# Fitting an antibody to a Solimonas STAS domain

A glutamate on a loop between helices is the landmark of this site on a STAS domain-containing protein from Solimonas. Beside it lie a pair of phenylalanines and a helical face of nonpolar and charged side chains. The binder is an antibody Fv, numbered sequentially along each chain. All structures and outcomes here are model predictions, not experimental results.

Target: MSGLPEKLDLHSVPGLMPRADMLAASGTLDLSGVRQVDSAGVAFLVELQRRARRQQRDLSYTGAGERLRRLAAFFEVDTLLKLA

Starting Fv: VH: QVQLVQSGAEVKKPGASVKVSCKASGYTFTNYNMHWVRQAPGQGLEWMGTITADDGEPNYAQKFQGRVSMTRDTSTSTVYMELSSLRYEDTAVYYCARSARDYSDPDDPTFGGYFAYWGQGTLVTVSS VL: QSVLTQPASVSGSPGQSITISCTGTSSDVIGFFPASWYQQHPGKAPKLMIYEDSERASGVSSRFSGSKSGNTASLTISGLQAEDEADYYCFSLHVIYGRVFGGGTKLTVL

Backbone model:
Amino acid sequence: MSGLPEKLDLHSVPGLMPRADMLAASGTLDLSGVRQVDSAGVAFLVELQRRARRQQRDLSYTGAGERLRRLAAFFEVDTLLKLA
Amino acid sequence: QVQLVQSGAEVKKPGASVKVSCKASGYTFTNYNMHWVRQAPGQGLEWMGTITADDGEPNYAQKFQGRVSMTRDTSTSTVYMELSSLRYEDTAVYYCARSARDYSDPDDPTFGGYFAYWGQGTLVTVSS
Amino acid sequence: QSVLTQPASVSGSPGQSITISCTGTSSDVIGFFPASWYQQHPGKAPKLMIYEDSERASGVSSRFSGSKSGNTASLTISGLQAEDEADYYCFSLHVIYGRVFGGGTKLTVL
């Protein structure tokens, strides 16, 4: 399921927040369309994992680009994010 | 049992460099990242950068980019922070602090971006 | 100003409860990253008190609790004791500055 913009960043994340519970319940989110990401984007993905945990659901991300993987490792959230 | 023991106080002149060491014991050194945090007299804490667990890749706060170098020696379980082109405002206590994230466990669900273990601090004084 | 804002000082009497706030600006997304809290007595290294917003570190008294709502993390100390007099720092990830400590709060026990 793709519900994520090409730019997942400080400008786009606030507009995604109303959909966070639905996205966290999706089971799998495809990130292959995300071409630009910053720390706010990483923060949003962390929030989805926290919401999924509260819903007692599993959430995984697919198609993560190298920039996202490096940024997640930088913030030490790479395993929390489950970037399969 | 985890211990982080830092090198002793240093007095340096403006323009010089300083290299502070942090020797770790009581855990598997390469499984955890090490961070450096400084505190100027009477001021708050300031994050400087990190060196990653197993590959030794550093990442620096933008403020220090170009002046700081972080390295590690796995054979002695020691990390180093070198700060060059010292200024008076670099006078501070420098701490090493170990990240809580255990990189040997790929299934660890915990957020590890916090510092449970700290070195004793190293005072670096920059003065003429 | 995108840094974490703490009050410069707070005070309380023995036995009271006090709360120390740590707030990002309305334009930041600090509420998405887990916060941690550190206690520092004069001349000592910081000591971890709270991690992941609300989890107490090992050996930390149940008088310390943490919470977060929106862009504000809070540290609450109940049953205030003289030994609680110290500086307190919040820490989190920040979308602009990466990793950041709050400016610190001096707690005085009167």

Initially, the target's Glu76 hydrogen-bonds with heavy-chain Asn33, His35 and Ser99 and forms a salt bridge with light-chain Arg99. Each mutant is compared with the parent sequence, the best design so far. Residues labelled heavy-chain or light-chain, and all mutated positions, are the antibody's; their contact partners are the target's.

## CDR-H3 and the light-chain loops

Problem: What does heavy-chain P106Y/light-chain F32H do? Pro106 in CDR-H3 grazes Thr79, while Phe32 in CDR-L1 rests against Met17, Ala43 and Glu47.

Solution: The pair is predicted to be strongly deleterious, and no reliable binding geometry emerges. Losing proline's rigidity or placing a more polar ring against the helices could be responsible.

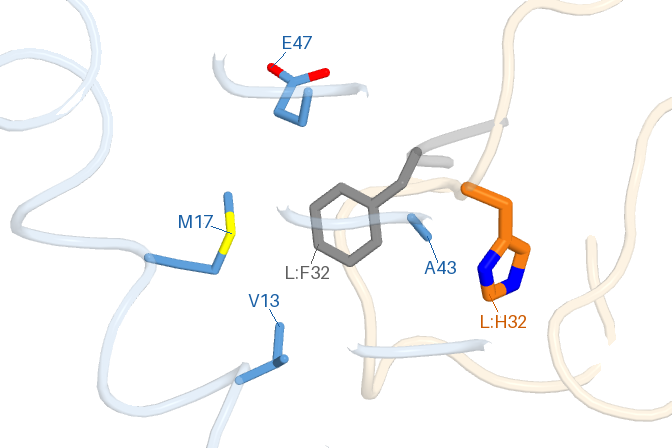
Light-chain F32H near Val13, Met17, Ala43 and Glu47, with the old side chain gray, the new one orange and the target blue. Each close-up shows one of several predicted models, with close polar atoms joined by dashes; the text follows the consensus of the predictions, so the two can differ.

Problem: Heavy-chain Ser99 in CDR-H3 hydrogen-bonds to Glu76, and light-chain Leu93 in CDR-L3 contacts Phe75. How does S99K/L93Y fare?

Solution: It is expected to hurt, and the complex cannot be modelled with confidence. Although lysine complements glutamate in charge, both replacements are larger and may crowd the site.

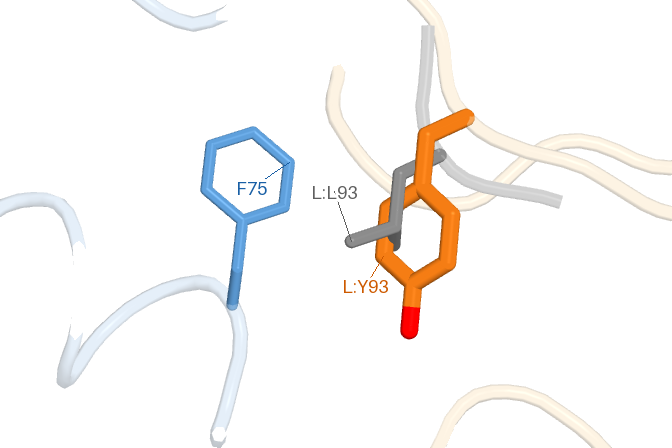
Light-chain L93Y beside Phe75.

Problem: What about heavy-chain P109Y/light-chain D53S? Pro109 in CDR-H3 brushes Leu80, and Asp53 in CDR-L2 forms a salt bridge with Arg50.

Solution: The predicted effect is neutral, so the parent sequence stays. The antibody shifts, with Tyr109 lying against Gln49, Arg50, Arg53 and Leu80, and heavy-chain Asp107 pairing with Arg53. Ser53 gives up its bridge, and light-chain Phe32 leaves Met17 and Glu47. Gains and losses apparently cancel.

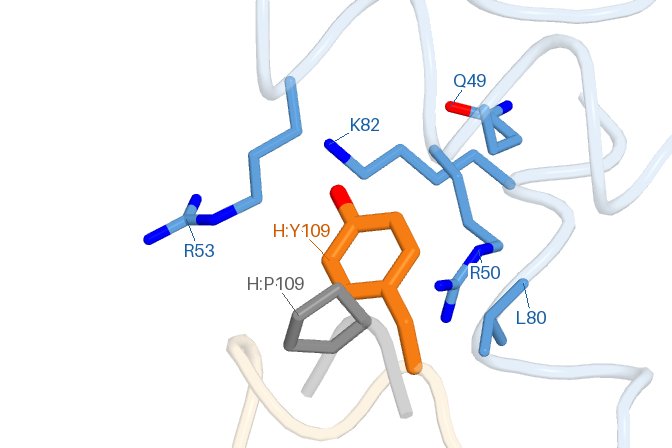
Heavy-chain P109Y near Gln49, Arg50, Arg53 and Leu80, with the old binder overlaid on the new pose.

Problem: How does heavy-chain R101S fare with light-chain F32Q/G98F? Arg101 in CDR-H3 leans on Thr79 and hydrogen-bonds to it, Phe32 meets Met17, Ala43 and Glu47, and Gly98 in CDR-L3 skims Phe75.

Solution: This mutant is expected to hurt badly and has no dependable placement. Removing the arginine and aromatic contacts may be costly, but no single mutation can be blamed.

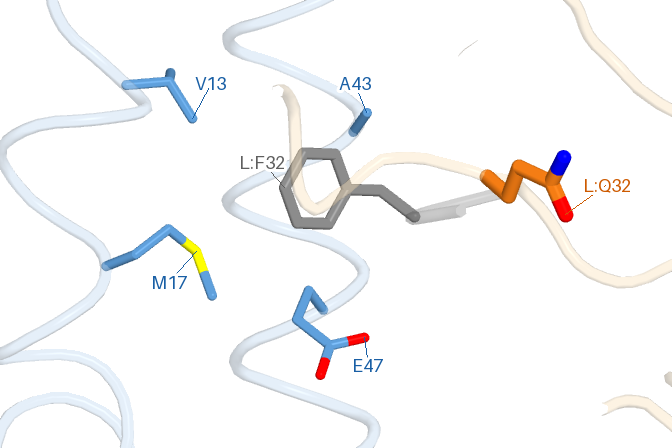
Light-chain F32Q near Val13, Met17, Ala43 and Glu47.

## The phenylalanine pair and the helical face

Problem: What follows from heavy-chain N33V/T110G with light-chain G98F? Asn33 in CDR-H1 hydrogen-bonds to Glu76, Thr110 in CDR-H3 has no lasting contact, and Gly98 skims Phe75.

Solution: The combination is predicted to be beneficial and becomes the parent sequence. Phe98 settles against Phe74 and Phe75, while Val33 lightly touches Glu76 and Gly110 brushes Leu80. Aromatic packing plausibly outweighs the lost hydrogen bond, though the credit cannot be divided. Evidently G98F can be tolerated, despite the previous mutant.

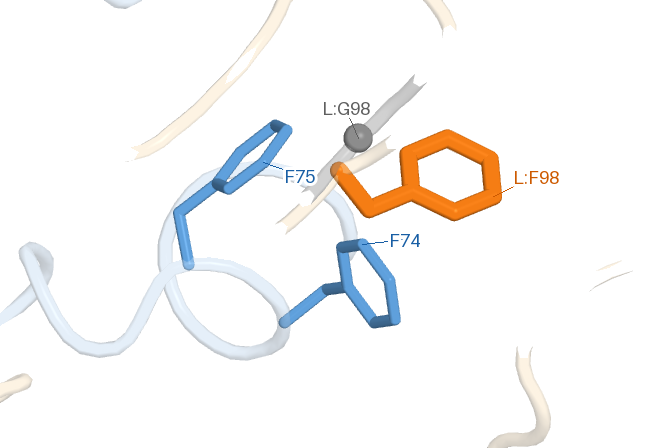
Light-chain G98F beside Phe74 and Phe75.

Problem: Light-chain Pro34 in CDR-L1 only just reaches Val46 and Arg50. What does P34M do?

Solution: It is expected to help greatly and is carried forward. Met34 fits against Val46 and Leu80, suggesting that a long, flexible, nonpolar side chain fills space proline leaves open. Heavy-chain Tyr103 and Phe111 gain contacts with Glu76, and light-chain Val29 with Pro14. Light-chain Phe32 loses its helical contacts, which thus appear dispensable here.

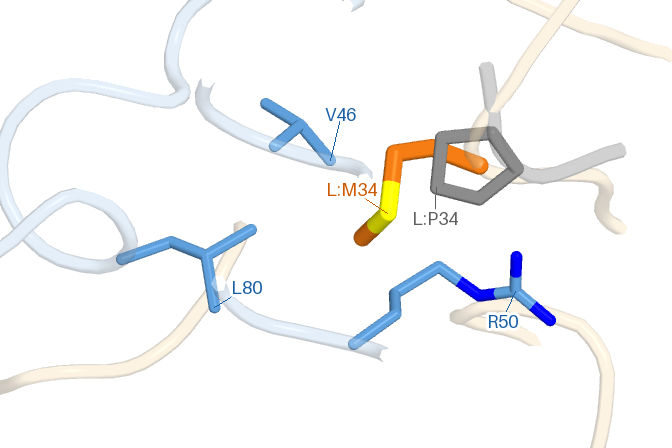
Light-chain P34M near Val46, Arg50 and Leu80.

Problem: What happens with heavy-chain S99D/F111W and light-chain F33W? Ser99 hydrogen-bonds to Glu76, Phe111 in CDR-H3 lies against Glu76 and Val77, and Phe33 in CDR-L1 covers Ala43 and Val46.

Solution: A strongly deleterious effect is predicted, with no trustworthy arrangement of the complex. Aspartate could repel Glu76, and either tryptophan could be too bulky.

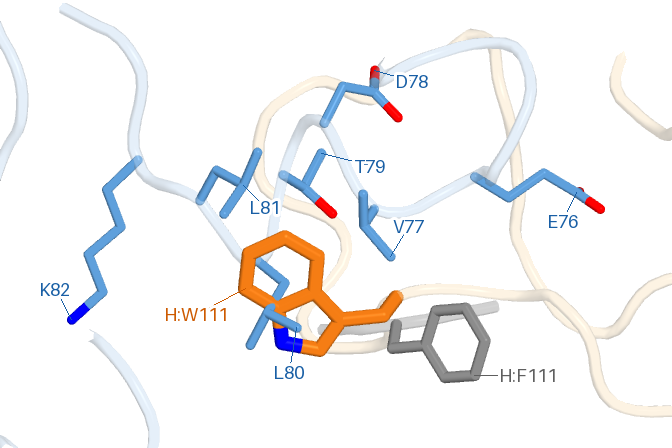
Heavy-chain F111W near Glu76, Val77, Thr79 and Leu80, with the mutant overlaid on the earlier design's pose.

Problem: Light-chain Asp53 forms a salt bridge with Arg50. What is the effect of D53E?

Solution: The longer acid is predicted to be neutral and is not kept. Glu53 makes only glancing contact with Arg50. Together with the earlier serine mutant, this suggests that the bridge contributes little.

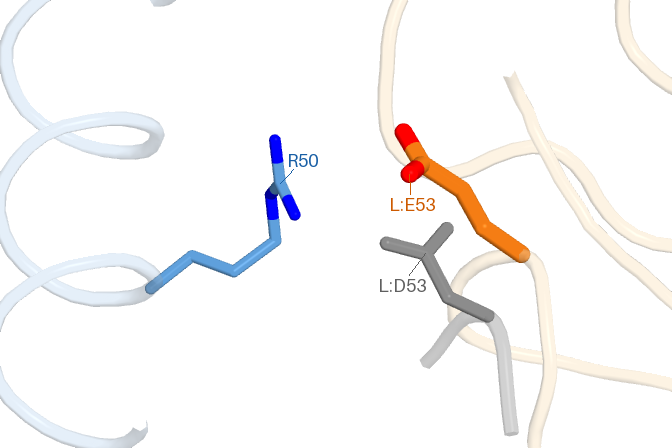
Light-chain D53E beside Arg50.

## Around Glu76 and Arg50

Problem: In CDR-H3, Tyr103 hydrogen-bonds to Glu76 and Gly112 grazes it. How does heavy-chain Y103L/G112E fare?

Solution: It is expected to hurt severely, leaving the binding mode uncertain. Leucine cannot make that hydrogen bond, and Glu112 may bring both bulk and like charge too near Glu76.

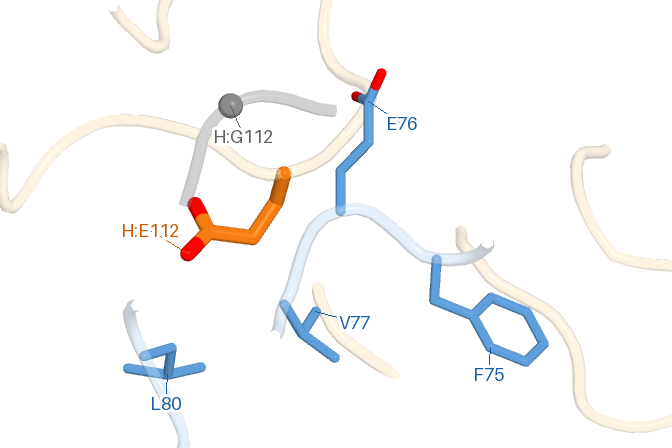
Heavy-chain G112E near Phe75, Glu76, Val77 and Leu80.

Problem: What does heavy-chain F29L/D108S do? Phe29 in CDR-H1 makes no persistent contact, and Asp108 in CDR-H3 brushes Thr79.

Solution: The prediction is beneficial, making this the new parent sequence. Neither new residue holds a contact with the target, and heavy-chain Tyr103 loses its bond to Glu76, so the contacts do not explain the gain.

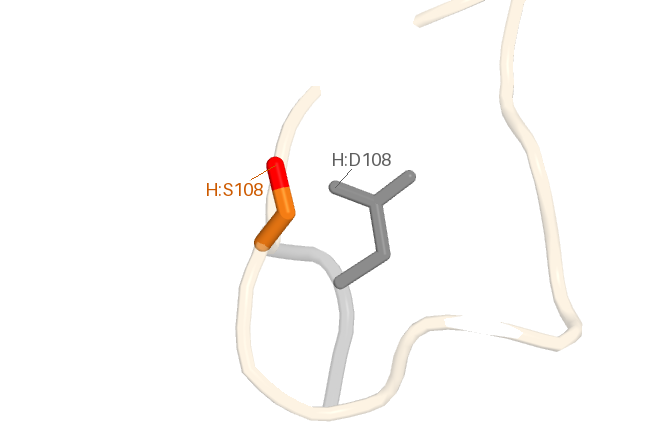
Heavy-chain D108S, with no target residue close enough to draw.

Problem: Light-chain Arg99 in CDR-L3 pairs with Glu76 and hydrogen-bonds to the backbone of Phe74. What does R99H change?

Solution: The mutation is predicted to be neutral, and arginine stays. His99 loses both polar interactions but rests against Phe74, so ring packing may compensate.

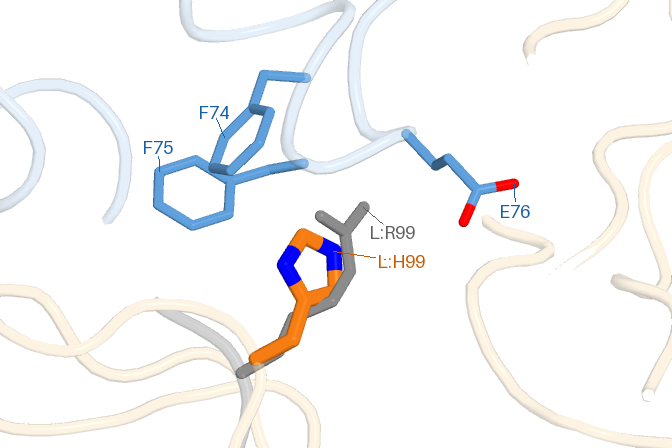
Light-chain R99H near Phe74, Phe75 and Glu76.

Problem: What about light-chain M34W/H94I? Met34 now contacts Val46 and Arg50, while His94 in CDR-L3 skims Phe75.

Solution: This pair is expected to hurt greatly, and no convincing complex results. Rigid tryptophan may not fit where methionine does, although Ile94 could equally disturb its loop.

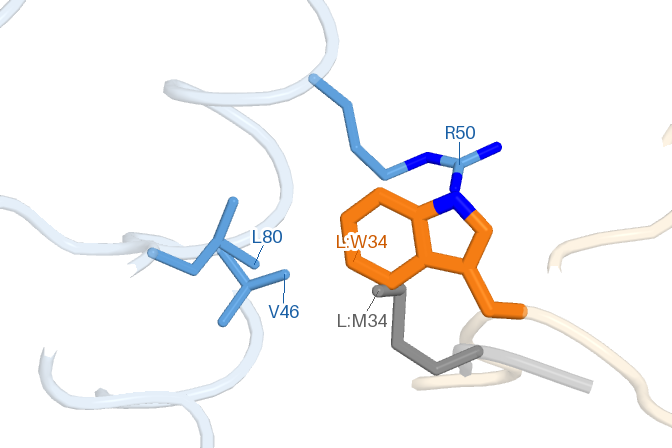
Light-chain M34W near Val46, Arg50 and Leu80.

Problem: Heavy-chain Tyr114 in CDR-H3 has no regular contact with the target. What does Y114F do?

Solution: With a neutral predicted effect, it is not adopted. Phe114 also stays clear of the target, so the hydroxyl seems unimportant.

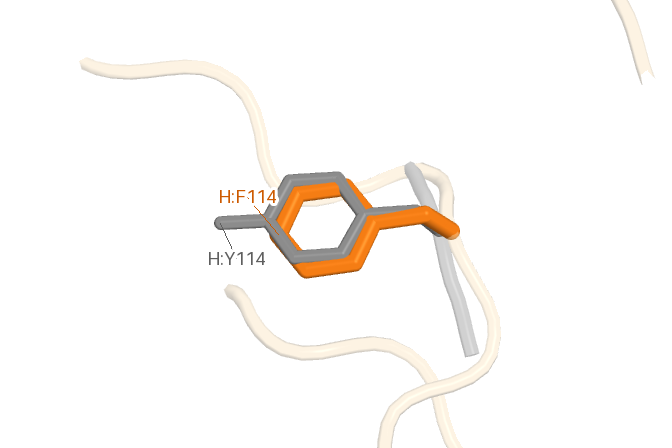
Heavy-chain Y114F, with no target residue near enough to show.

Problem: How does light-chain R99N fare, replacing the arginine that engages Glu76 and the Phe74 backbone?

Solution: It is predicted to be strongly deleterious. Asn99 scarcely reaches Phe74, and light-chain Met34 loses Val46. Since histidine is tolerated, the missing salt bridge alone is an unlikely explanation. Asparagine seems to supply neither arginine's reach nor histidine's packing.

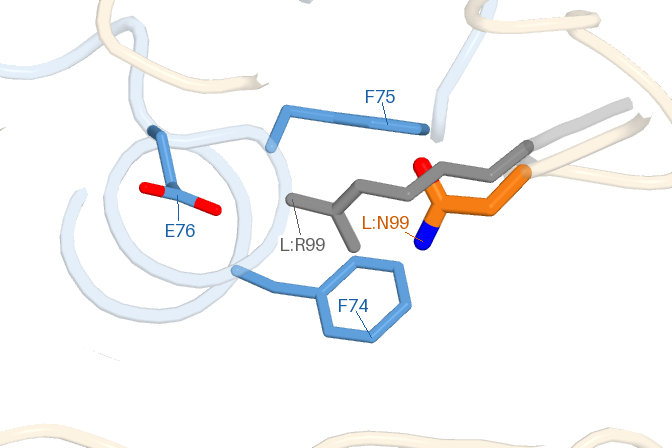
Light-chain R99N near Phe74, Phe75 and Glu76.

## CDR-L1 and the base of CDR-H3

Problem: What does light-chain I30G/M34P do? Ile30 in CDR-L1 nestles among Met17, Ala43, Phe44 and Glu47, and Met34 meets Val46 and Arg50.

Solution: The mutant is expected to hurt badly. Gly30 loses touch with the target, Pro34 only grazes Arg50, and light-chain Val29 and Glu52 lose contacts too. Light-chain Phe32 returns to Met17, Ala43 and Glu47, apparently without making up for the lost packing.

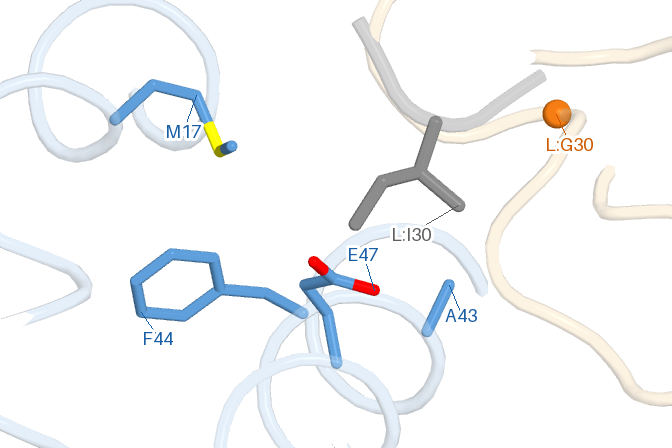
Light-chain I30G, from the double mutant, near Met17, Ala43, Phe44 and Glu47.

Problem: What does light-chain I30G do alone, removing the side chain that meets Met17, Ala43, Phe44 and Glu47?

Solution: Its predicted effect is neutral, and the parent sequence stands. Gly30 just brushes Glu47, and light-chain Val29 and Phe33 lose contacts. However, light-chain Phe32 moves onto Val42 and Ala43, and heavy-chain Thr50 gains Phe74. This repacking seems to compensate, pointing to M34P as the main liability in the double mutant.

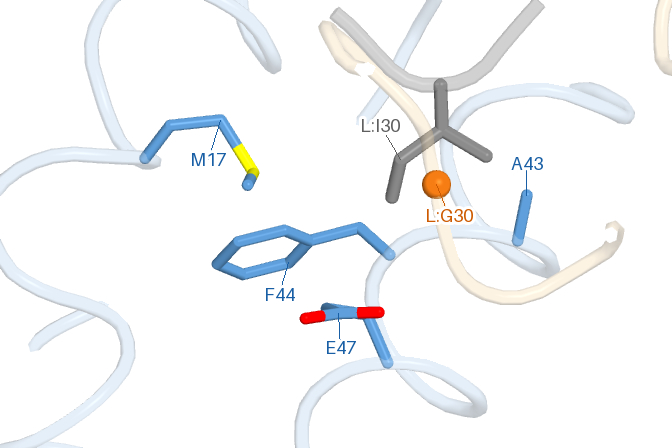
Light-chain I30G near Met17, Ala43, Phe44 and Glu47.

Problem: Heavy-chain Gly112 lightly touches Glu76. What is the effect of G112H?

Solution: The substitution is predicted to be deleterious. His112 makes no stable contact, although light-chain Phe33 gains Phe75 and light-chain Met34 gains Leu80. These contacts do not explain the decline. As the mutant containing Glu112 also suffers, the loop may need glycine's small size or backbone freedom.

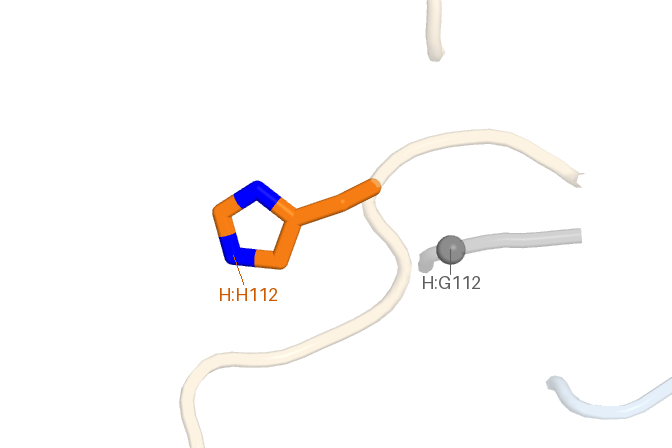
Heavy-chain G112H, with no target residue within drawing range.

## What the target wants

The best design carries heavy-chain F29L/N33V/D108S/T110G and light-chain P34M/G98F. It is predicted to be far better than the start, with a confidently modelled interface.

Final Fv: VH: QVQLVQSGAEVKKPGASVKVSCKASGYTLTNYVMHWVRQAPGQGLEWMGTITADDGEPNYAQKFQGRVSMTRDTSTSTVYMELSSLRYEDTAVYYCARSARDYSDPDSPGFGGYFAYWGQGTLVTVSS VL: QSVLTQPASVSGSPGQSITISCTGTSSDVIGFFMASWYQQHPGKAPKLMIYEDSERASGVSSRFSGSKSGNTASLTISGLQAEDEADYYCFSLHVIYFRVFGGGTKLTVL

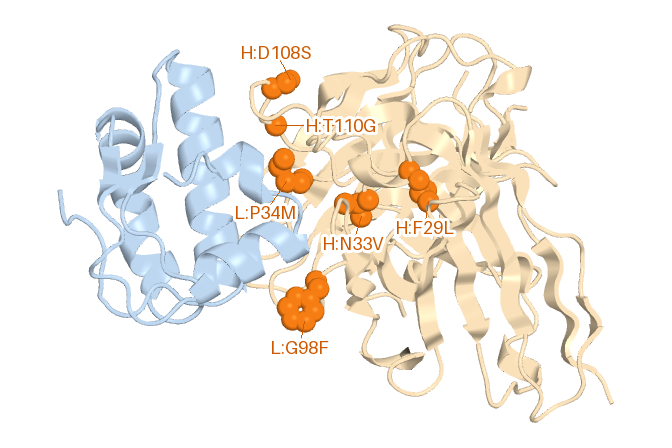
The final complex, with the target pale blue, the antibody pale orange and side chains that differ from the start shown as orange spheres.

The predictions favor nonpolar packing around a polar anchor. The clearest gain is a flexible methionine at light-chain position 34, against Val46 and Arg50. Phe74 and Phe75 suit aromatic and aliphatic partners such as light-chain Phe98 and Leu93. Light-chain Ile30 and Phe33 cover the helical face around Ala43, though that loop can repack.

Glu76 is held by compact hydrogen-bond donors, heavy-chain His35 and Ser99, with heavy-chain Phe111 alongside. Nearby, heavy-chain Arg101 bonds to Thr79. Light-chain position 99 favors a side chain that engages Phe74, either arginine or histidine, while the salt bridge to Arg50 appears optional.

The predictions argue against proline at light-chain 34, asparagine at light-chain 99 and replacing heavy-chain Gly112 with a large residue. Less certainly, because these mutations appear only in combinations, they also discourage acids beside Glu76 and bulkier rings at positions that are already well packed.